# Editing a minibinder for a Parabasalia S1 motif protein

The target is an S1 motif domain-containing protein from Parabasalia, possibly just one domain of it. The site spans several strands, their neighbouring loops and the C-terminal tail, and faces a four-helix, 69-residue minibinder. Every structure and binding outcome here is computed, not measured.

Target sequence: MTILLPGDTLPLNSKRDESFMVKKDGSKFTTVWGKMDNDEFIPIRGAIVPKIDDIVIARVIRAKRKELHLVLLSCNDEPLQSPLLAELRSVDIQEHDVDNVIASDFAKPGDLVKAQVVALGRSGFYAQLSTAKDGLGVVKIEEVQE

Starting binder: DLYEKGIKRLKEQLSEYYSEKKVEKIVKKAEEYVEKKEITKLYALVIKVKFQNEIIIGVLNQLYLVKNQ

Structure prediction before any mutation:
């Protein structure tokens, strides 16, 4: 039984392409803290299941005019063990003047978004998000000076 | 020590993108935000790193979980 840390190599003979793994130069690496048990990777923490009204931090992976596609990173200040797909529709970005909102102008791939879960299990996404409430939206980048 | 291994891994990953001086400053702030339980600010330190570097996010999560379990 071997402890693995983010950035450690995983066996290439894994039968499943898990969302917590990345491939680089023909090798597989974990992005999650866990352990190997009988050639199976087991994350160290149990699954966290975001619920309606939970506050999440998500990273944008695709931006369209009417919606953003995101992966969830944390839920109520707890890191997730595997990414969950989410959608932020243009009509859910702000409370007013919603017909004039273009989602791809709000955020770009790679951006972080703080949002609330407003629905579960739609259209191939685990969660539907909203940034309409105060305090939600694109997370400001912190510039670190040399 | 899993925390110290995480710090070493973070420096290795960030060095691909930033100078040694900048890496040291980012790591110092990351430790501060981990201690203060500021997960949003922790992620915001590295958002400028390439879109596909999920290892860096994983290492930040490791530091957070080890310190705040």
């Amino acid at each position: 039984m071997t402890i693995l840390l983010p950035g450690d190599t995983l066996p290439l003979n894994s039968k499943r392409d898990e969302s917590f793994m990345v491939k680089k130069d023909g090798s597989k690496f974990t992005t999650v803290w866990g352990k190997m048990d009988n050639d199976e990777f087991i994350p160290i923490r149990g699954a966290i299941v975001p619920k309606i009204d939970d506050i999440v931090i998500a990273r944008v992976i695709r931006a369209k005019r009417k919606e953003l596609h995101l992966v969830l990173l944390s839920c109520n200040d707890e890191p997730l063990q595997s990414p969950l797909l989410a959608e932020l529709r243009s009509v859910d970005i702000q409370e007013h003047d919603v017909d004039n909102v273009i989602a791809s102008d709000f955020a770009k791939p790679g951006d972080l978004v703080k949002a609330q879960v407003v629905a579960l299990g739609r259209s191939g996404f685990y969660a539907q998000l909203s940034t309409a409430k105060d305090g939600l939206g694109v997370v400001k980048i912190e510039e670190v000076q040399e | 020590d899993l925390y110290e291994k995480g710090i070493k891994r973070l420096k290795e990953q960030l060095s691909e993108y930033y100078s040694e001086k900048k890496v040291e400053k980012i790591v110092k702030k990351a430790e501060e935000y981990v201690e203060k339980k500021e997960i949003t600010k922790l992620y915001a330190l590295v958002i400028k790193v390439k879109f596909q570097n999920e290892i860096i996010i994983g290492v930040l999560n490791q530091l957070y979980l080890v310190k705040n379990q």

Each design is compared with the parent, the best binder so far. Residues are the binder's unless marked as the target's.

## K to T at position 22, I to W at position 39

Q: K22 in helix 2 touches target V144 and E146; I39 in helix 3 touches target D77 and P79. Would I regret ordering this pair?

A: Probably; predicted binding gets far worse. Both new residues make hydrogen bonds, but target V144 loses a partner and Y43 leaves target I57, perhaps displaced by the bulky tryptophan.

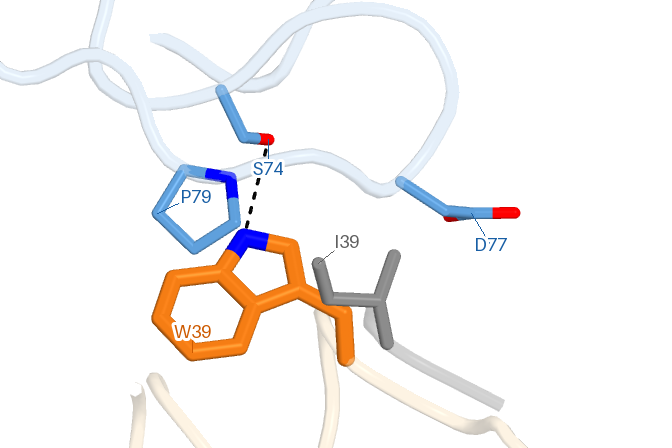
I to W at position 39 near target S74, D77 and P79 (old side chain gray, new orange, target blue). These views use one predicted model apiece and draw its polar contacts as dashes; the text counts only contacts that most of the models share.

## I to E at position 26, N to V at position 61

Q: I26 rests on target V144, and N61 in helix 4 on target P79. How does predicted affinity change?

A: It falls. V61 keeps its contact, while E26 finds no steady partner. Charge probably suits the target's valine poorly.

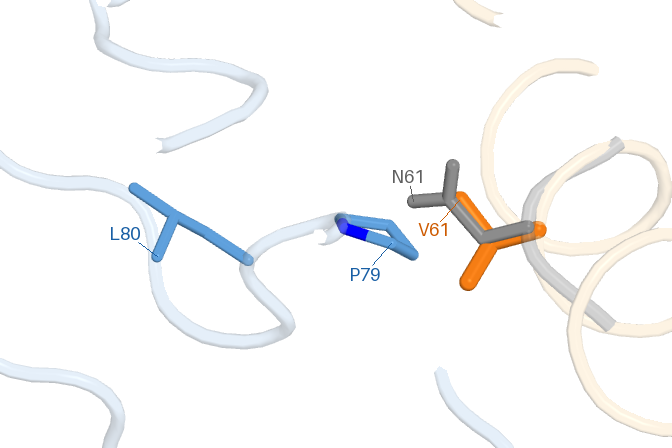
N to V at position 61, with target P79 and L80.

## S to Q at position 19, K to E at position 29

Q: Loop residue S19 hydrogen-bonds to target E146, and K29 forms a salt bridge with target E142. Where does this design stand in predicted binding?

A: Behind the parent. Both interactions vanish, and the target's acidic tail likely repels E29.

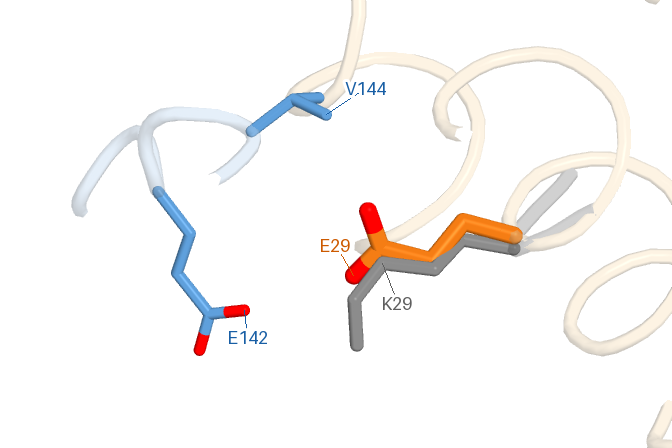
K to E at position 29, with target E142 and V144.

## E to Y at position 54, Q to E at position 62

Q: In helix 4, E54 touches target V22 and T31, and Q62 touches target L5 and P6. What do these edits do to predicted affinity?

A: They lower it sharply. No reliable binding arrangement emerges, so contacts cannot explain why.

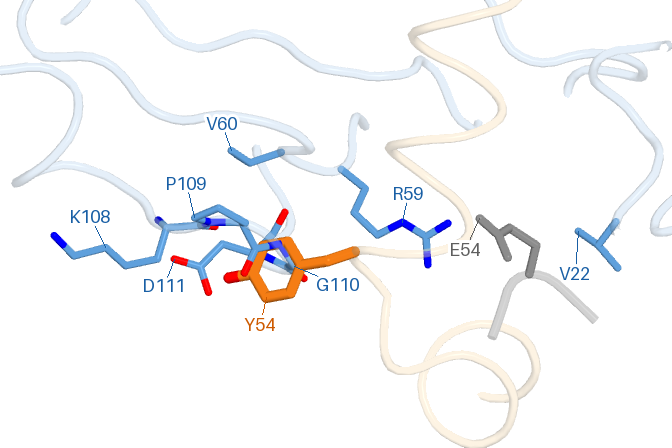
E to Y at position 54, overlaid on the parent's pose near target V22, R59 and P109.

## L to D at position 2, Y to R at position 33, A to G at position 44

Q: L2 touches target L5 and W33, Y33 hydrogen-bonds to target E142, and A44 grazes target V139 through E142. Is the target predicted to be bound less tightly?

A: Yes, far less, with no trustworthy placement. Lost packing or a glycine-loosened helix 3 could be responsible.

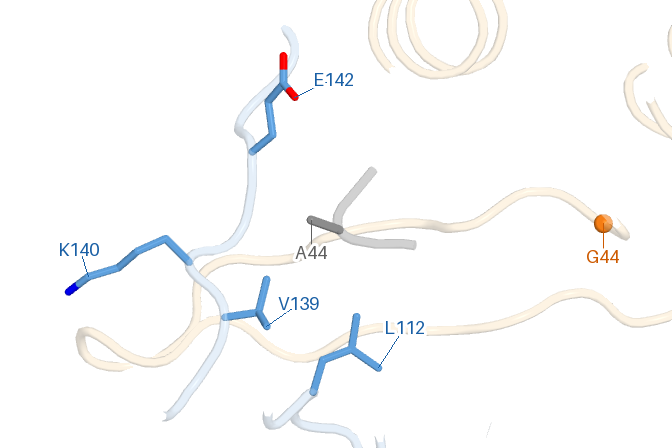
A to G at position 44, overlaid on the parent's pose near target V139, K140 and E142.

## K to A at position 50, Q to F at position 62

Q: K50 in helix 3 has no steady partner; Q62 lies on target L5 and P6. Would I regret this order?

A: No, predicted binding improves, and this becomes the parent. A50's backbone hydrogen-bonds to target R59, while F62 adds target W33, a plausible hydrophobic match. Either edit could be responsible.

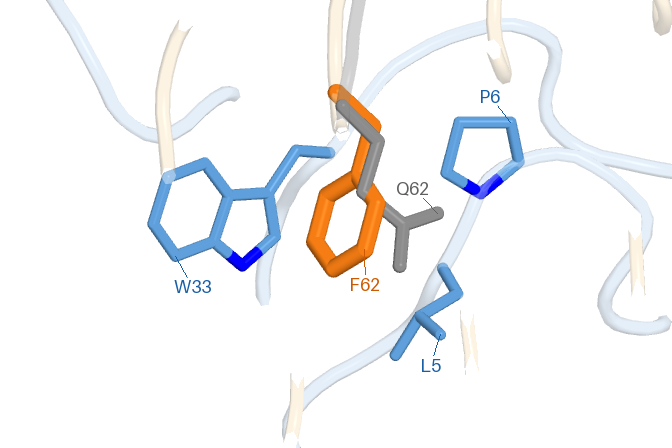
Q to F at position 62, with target L5, P6 and W33.

## Y to K at position 43, F to E at position 51

Q: In helix 3, Y43 covers target I57, L73, S74 and L112, and F51 covers target P109 and G110. What is the change in predicted affinity?

A: A fall. K43 reaches only target L73 and P79, and E51 holds nothing steadily. Charged side chains seem poor substitutes for these rings.

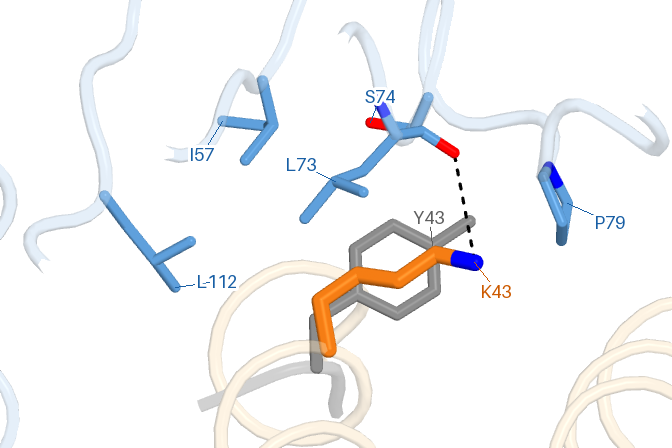
Y to K at position 43, with target I57, L73 and L112.

## I to S at position 47, Y to W at position 64, V to L at position 66

Q: I47 touches target L112, V139 and I141; Y64 touches target D77 and P79; V66 touches target W33. Where does this design stand?

A: Ahead in predicted binding, so all three edits carry forward. S47 keeps only target L112, W64 keeps target P79, and L66 keeps target W33. F51 gains target R59, but the contacts don't clearly explain the improvement.

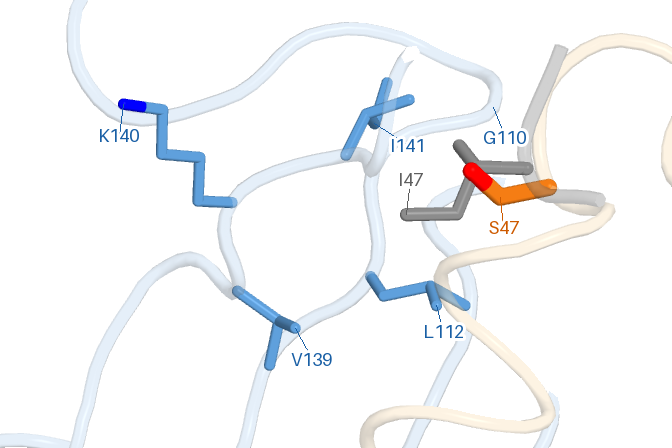
I to S at position 47, with target L112, V139 and I141.

## F to K at position 51, I to L at position 57

Q: F51 lies against target R59, I61, P109 and G110; I57 in helix 4 grazes target R59. What happens to predicted affinity?

A: It drops steeply. L57 remains peripheral, K51 has no steady partner, and helix 2 slips off target V144. Target R59 may repel the lysine.

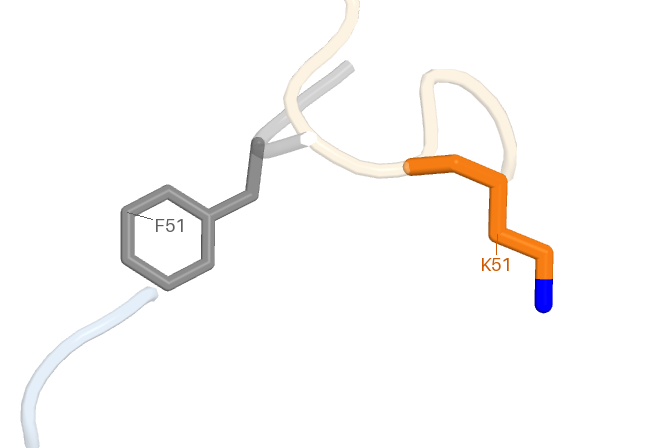
F to K at position 51, with the parent overlaid on the new pose and no target residue close enough to draw.

## I to L at position 57, L to V at position 60

Q: I57 only brushes target R59, and L60 has no steady target contact. Is looser binding predicted?

A: No, tighter, making this the parent. Both residues stay peripheral, but W64 gains a hydrogen bond to target D77's backbone, suggesting an indirect effect. With L57 shared, K51 looks like the previous design's problem.

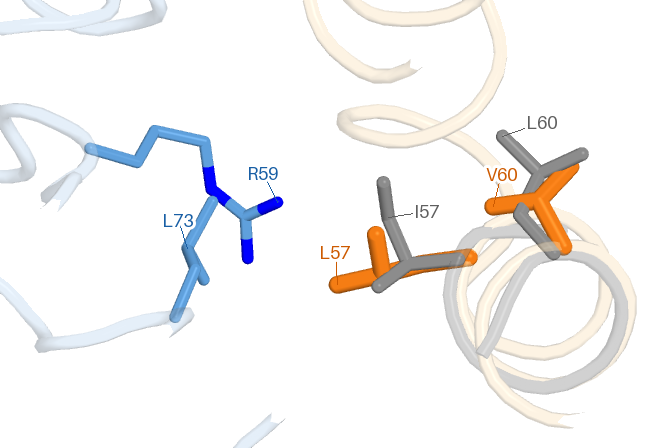
I to L at position 57 and L to V at position 60, with target R59 and L73.

## I to L at position 39, Y to H at position 43

Q: I39 meets target D77 and P79; Y43 meets target I57, L73 and S74. Would I regret ordering these?

A: Probably; predicted binding worsens. L39 adds target E78, but H43 retains only target L73 and W64 loses its hydrogen bond. Histidine may cover the patch too thinly.

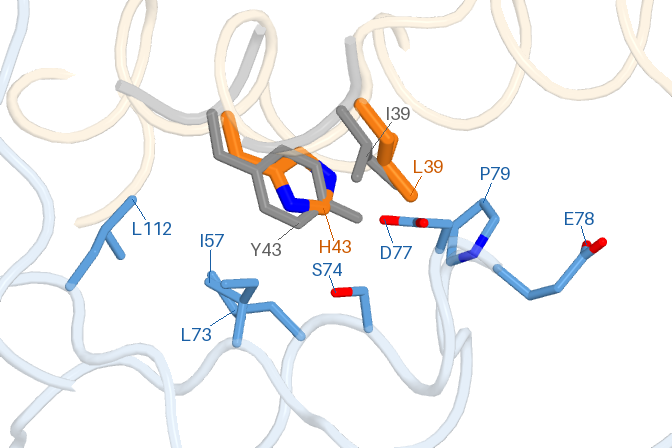
I to L at position 39 and Y to H at position 43, with target I57, L73 and P79.

## A to F at position 44, F to Y at position 51, F to Y at position 62

Q: A44 shares a backbone hydrogen bond with target E142. F51 touches target R59 and G110, and F62 target L5, P6 and W33. How does predicted affinity move?

A: It falls. Both tyrosines keep those contacts, but F44 trades the hydrogen bond for packing on target V139 through I141. Its bulk may push the tail away.

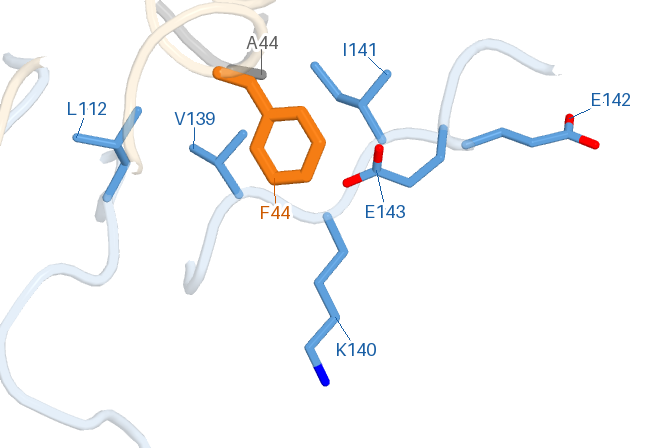
A to F at position 44, with target V139, I141 and E142.

## T to I at position 40, Q to R at position 69

Q: T40 touches target I57 and V139; the terminal Q69 hydrogen-bonds to target R45 and E78. Where does this design rank in predicted binding?

A: Behind the parent. I40 adds target K114, but R69 loses both hydrogen bonds and sits near target R45, where repulsion is likely.

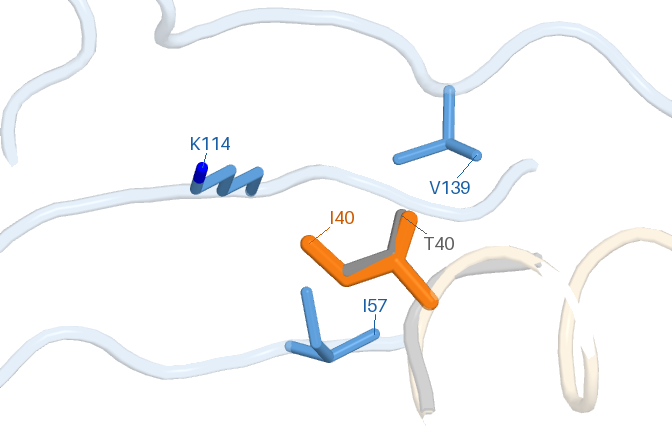
T to I at position 40, with target I57, K114 and V139.

## K to I at position 5, Y to I at position 43

Q: K5 in helix 1 touches target L5; Y43 spans target I57, L73 and S74. What do isoleucines do to predicted affinity?

A: They lower it. I5 keeps its contact, while I43 swaps target I57 for P79. Hydrophobicity alone may not replace the ring's shape.

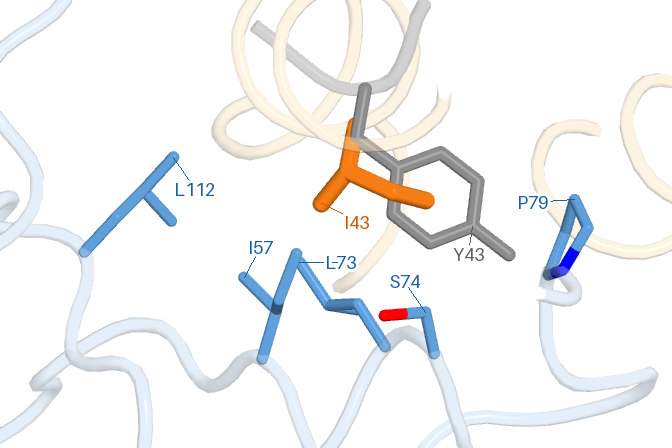
Y to I at position 43, with target L73, S74 and P79.

## I to H at position 39, Y to I at position 43

Q: I39 sits on target D77 and P79, and Y43 on target I57, L73 and S74. Is weaker binding expected?

A: Yes. H39 keeps its partners, and I43 trades target S74 for L112. W64's hydrogen bond disappears, again suggesting that tyrosine seats this region better.

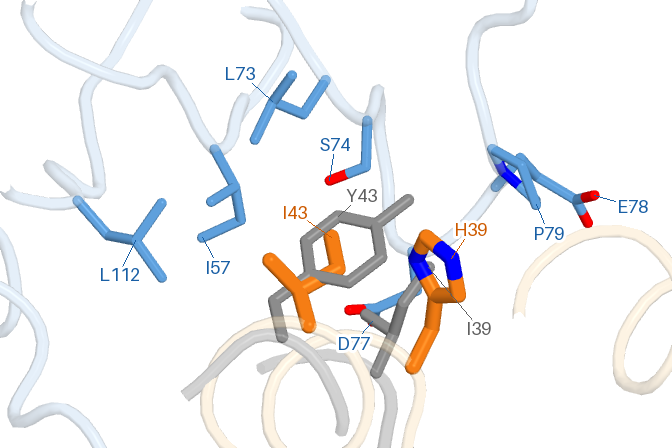
I to H at position 39 and Y to I at position 43, with target I57, L73 and D77.

## K to Q at position 22, L to E at position 65

Q: K22 touches target E146 and hydrogen-bonds to target V144's backbone; L65 touches target W33, R45 and P79. Would I regret this pair?

A: Not really; predicted binding is about unchanged, and the parent stays. Q22 keeps only target E146. E65 keeps target P79 and hydrogen-bonds to target W33, perhaps offsetting lost packing.

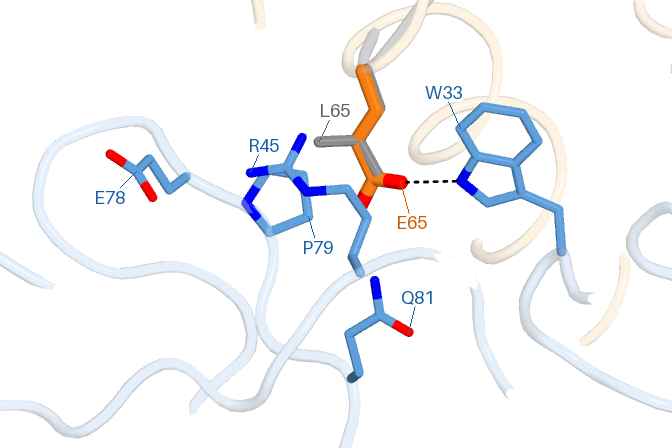
L to E at position 65, with target W33, R45 and P79.

## G to H at position 58, L to W at position 65

Q: G58 grazes target P6 and T31; L65 rests against target W33, R45 and P79. Which way does predicted affinity go?

A: Down. H58 hydrogen-bonds to target T31's backbone and W65 touches target W33 and I44, but I55 leaves target V22 and F29. The added bulk may shift helix 4.

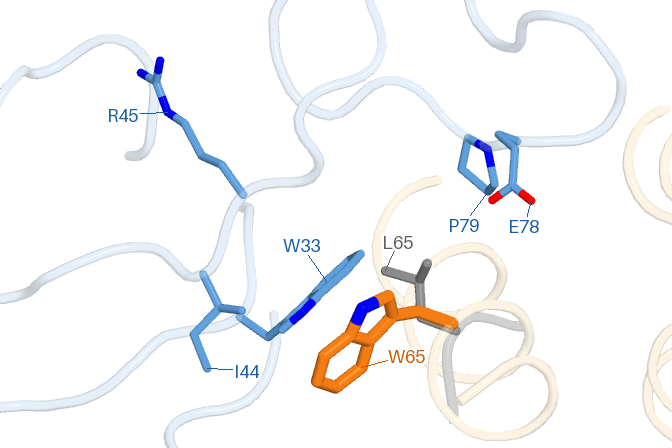
L to W at position 65, with target W33, I44 and P79.

## A to I at position 30, A to E at position 44

Q: A30 in helix 2 has no steady partner; A44's backbone bonds to target E142. Where does this design stand in predicted binding?

A: Far behind the parent. I30 gains no partner, E44 touches only target I141, and K29 loses its salt bridge. A longer, acidic side chain probably fits poorly beside this tail.

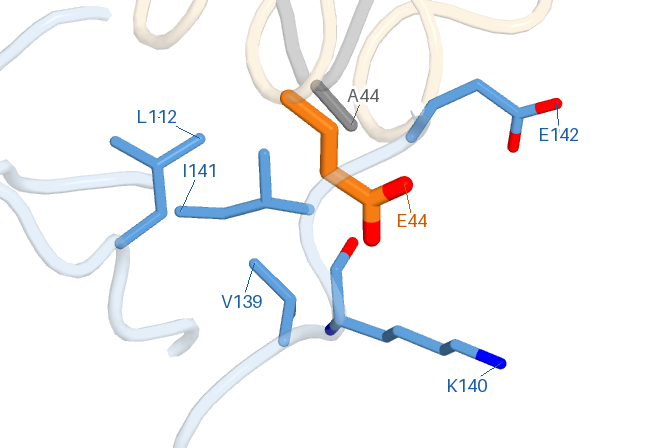
A to E at position 44, with target I141 and E142.

## What this target wants

The best design carries S47, A50, L57, V60, F62, W64 and L66. It has a confidently modelled interface and is predicted to bind far better than the start.

Final binder: DLYEKGIKRLKEQLSEYYSEKKVEKIVKKAEEYVEKKEITKLYALVSKVAFQNEIILGVVNFLWLLKNQ

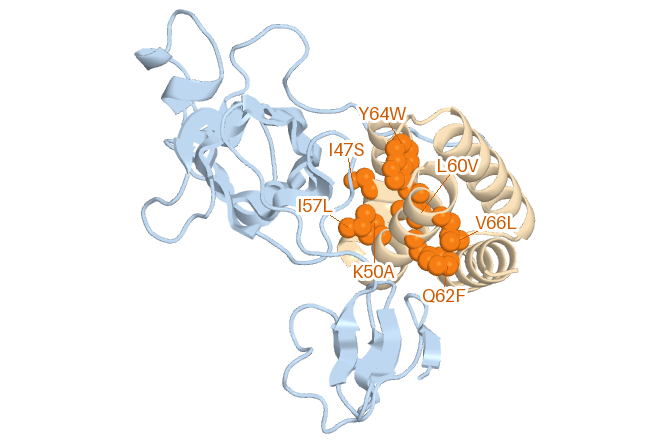
The final complex, with target pale blue, binder pale orange and changed side chains as orange spheres.

Because edits come in groups, single-position lessons are inferences. Along the target's acidic tail, the predictions favor lysines at 25 and 29, hydrophobic I26 against target V144, and Y33 bonding to target E142. Alanine suits position 44, whose backbone also bonds to that glutamate.

In helix 3, they favor Y43 on target I57 and L73, and F51 by target R59 and G110. In helix 4, they favor hydrophobic side chains: I55 on target V22 and F29, F62 and L66 on target W33, and W64 on target P79.

The predictions argue against acids at 26, 29 and 44, charge at 43 and 51, and arginine beside target R45. They also discourage extra bulk at 39, 44, 58 and 65, where new contacts come with losses elsewhere.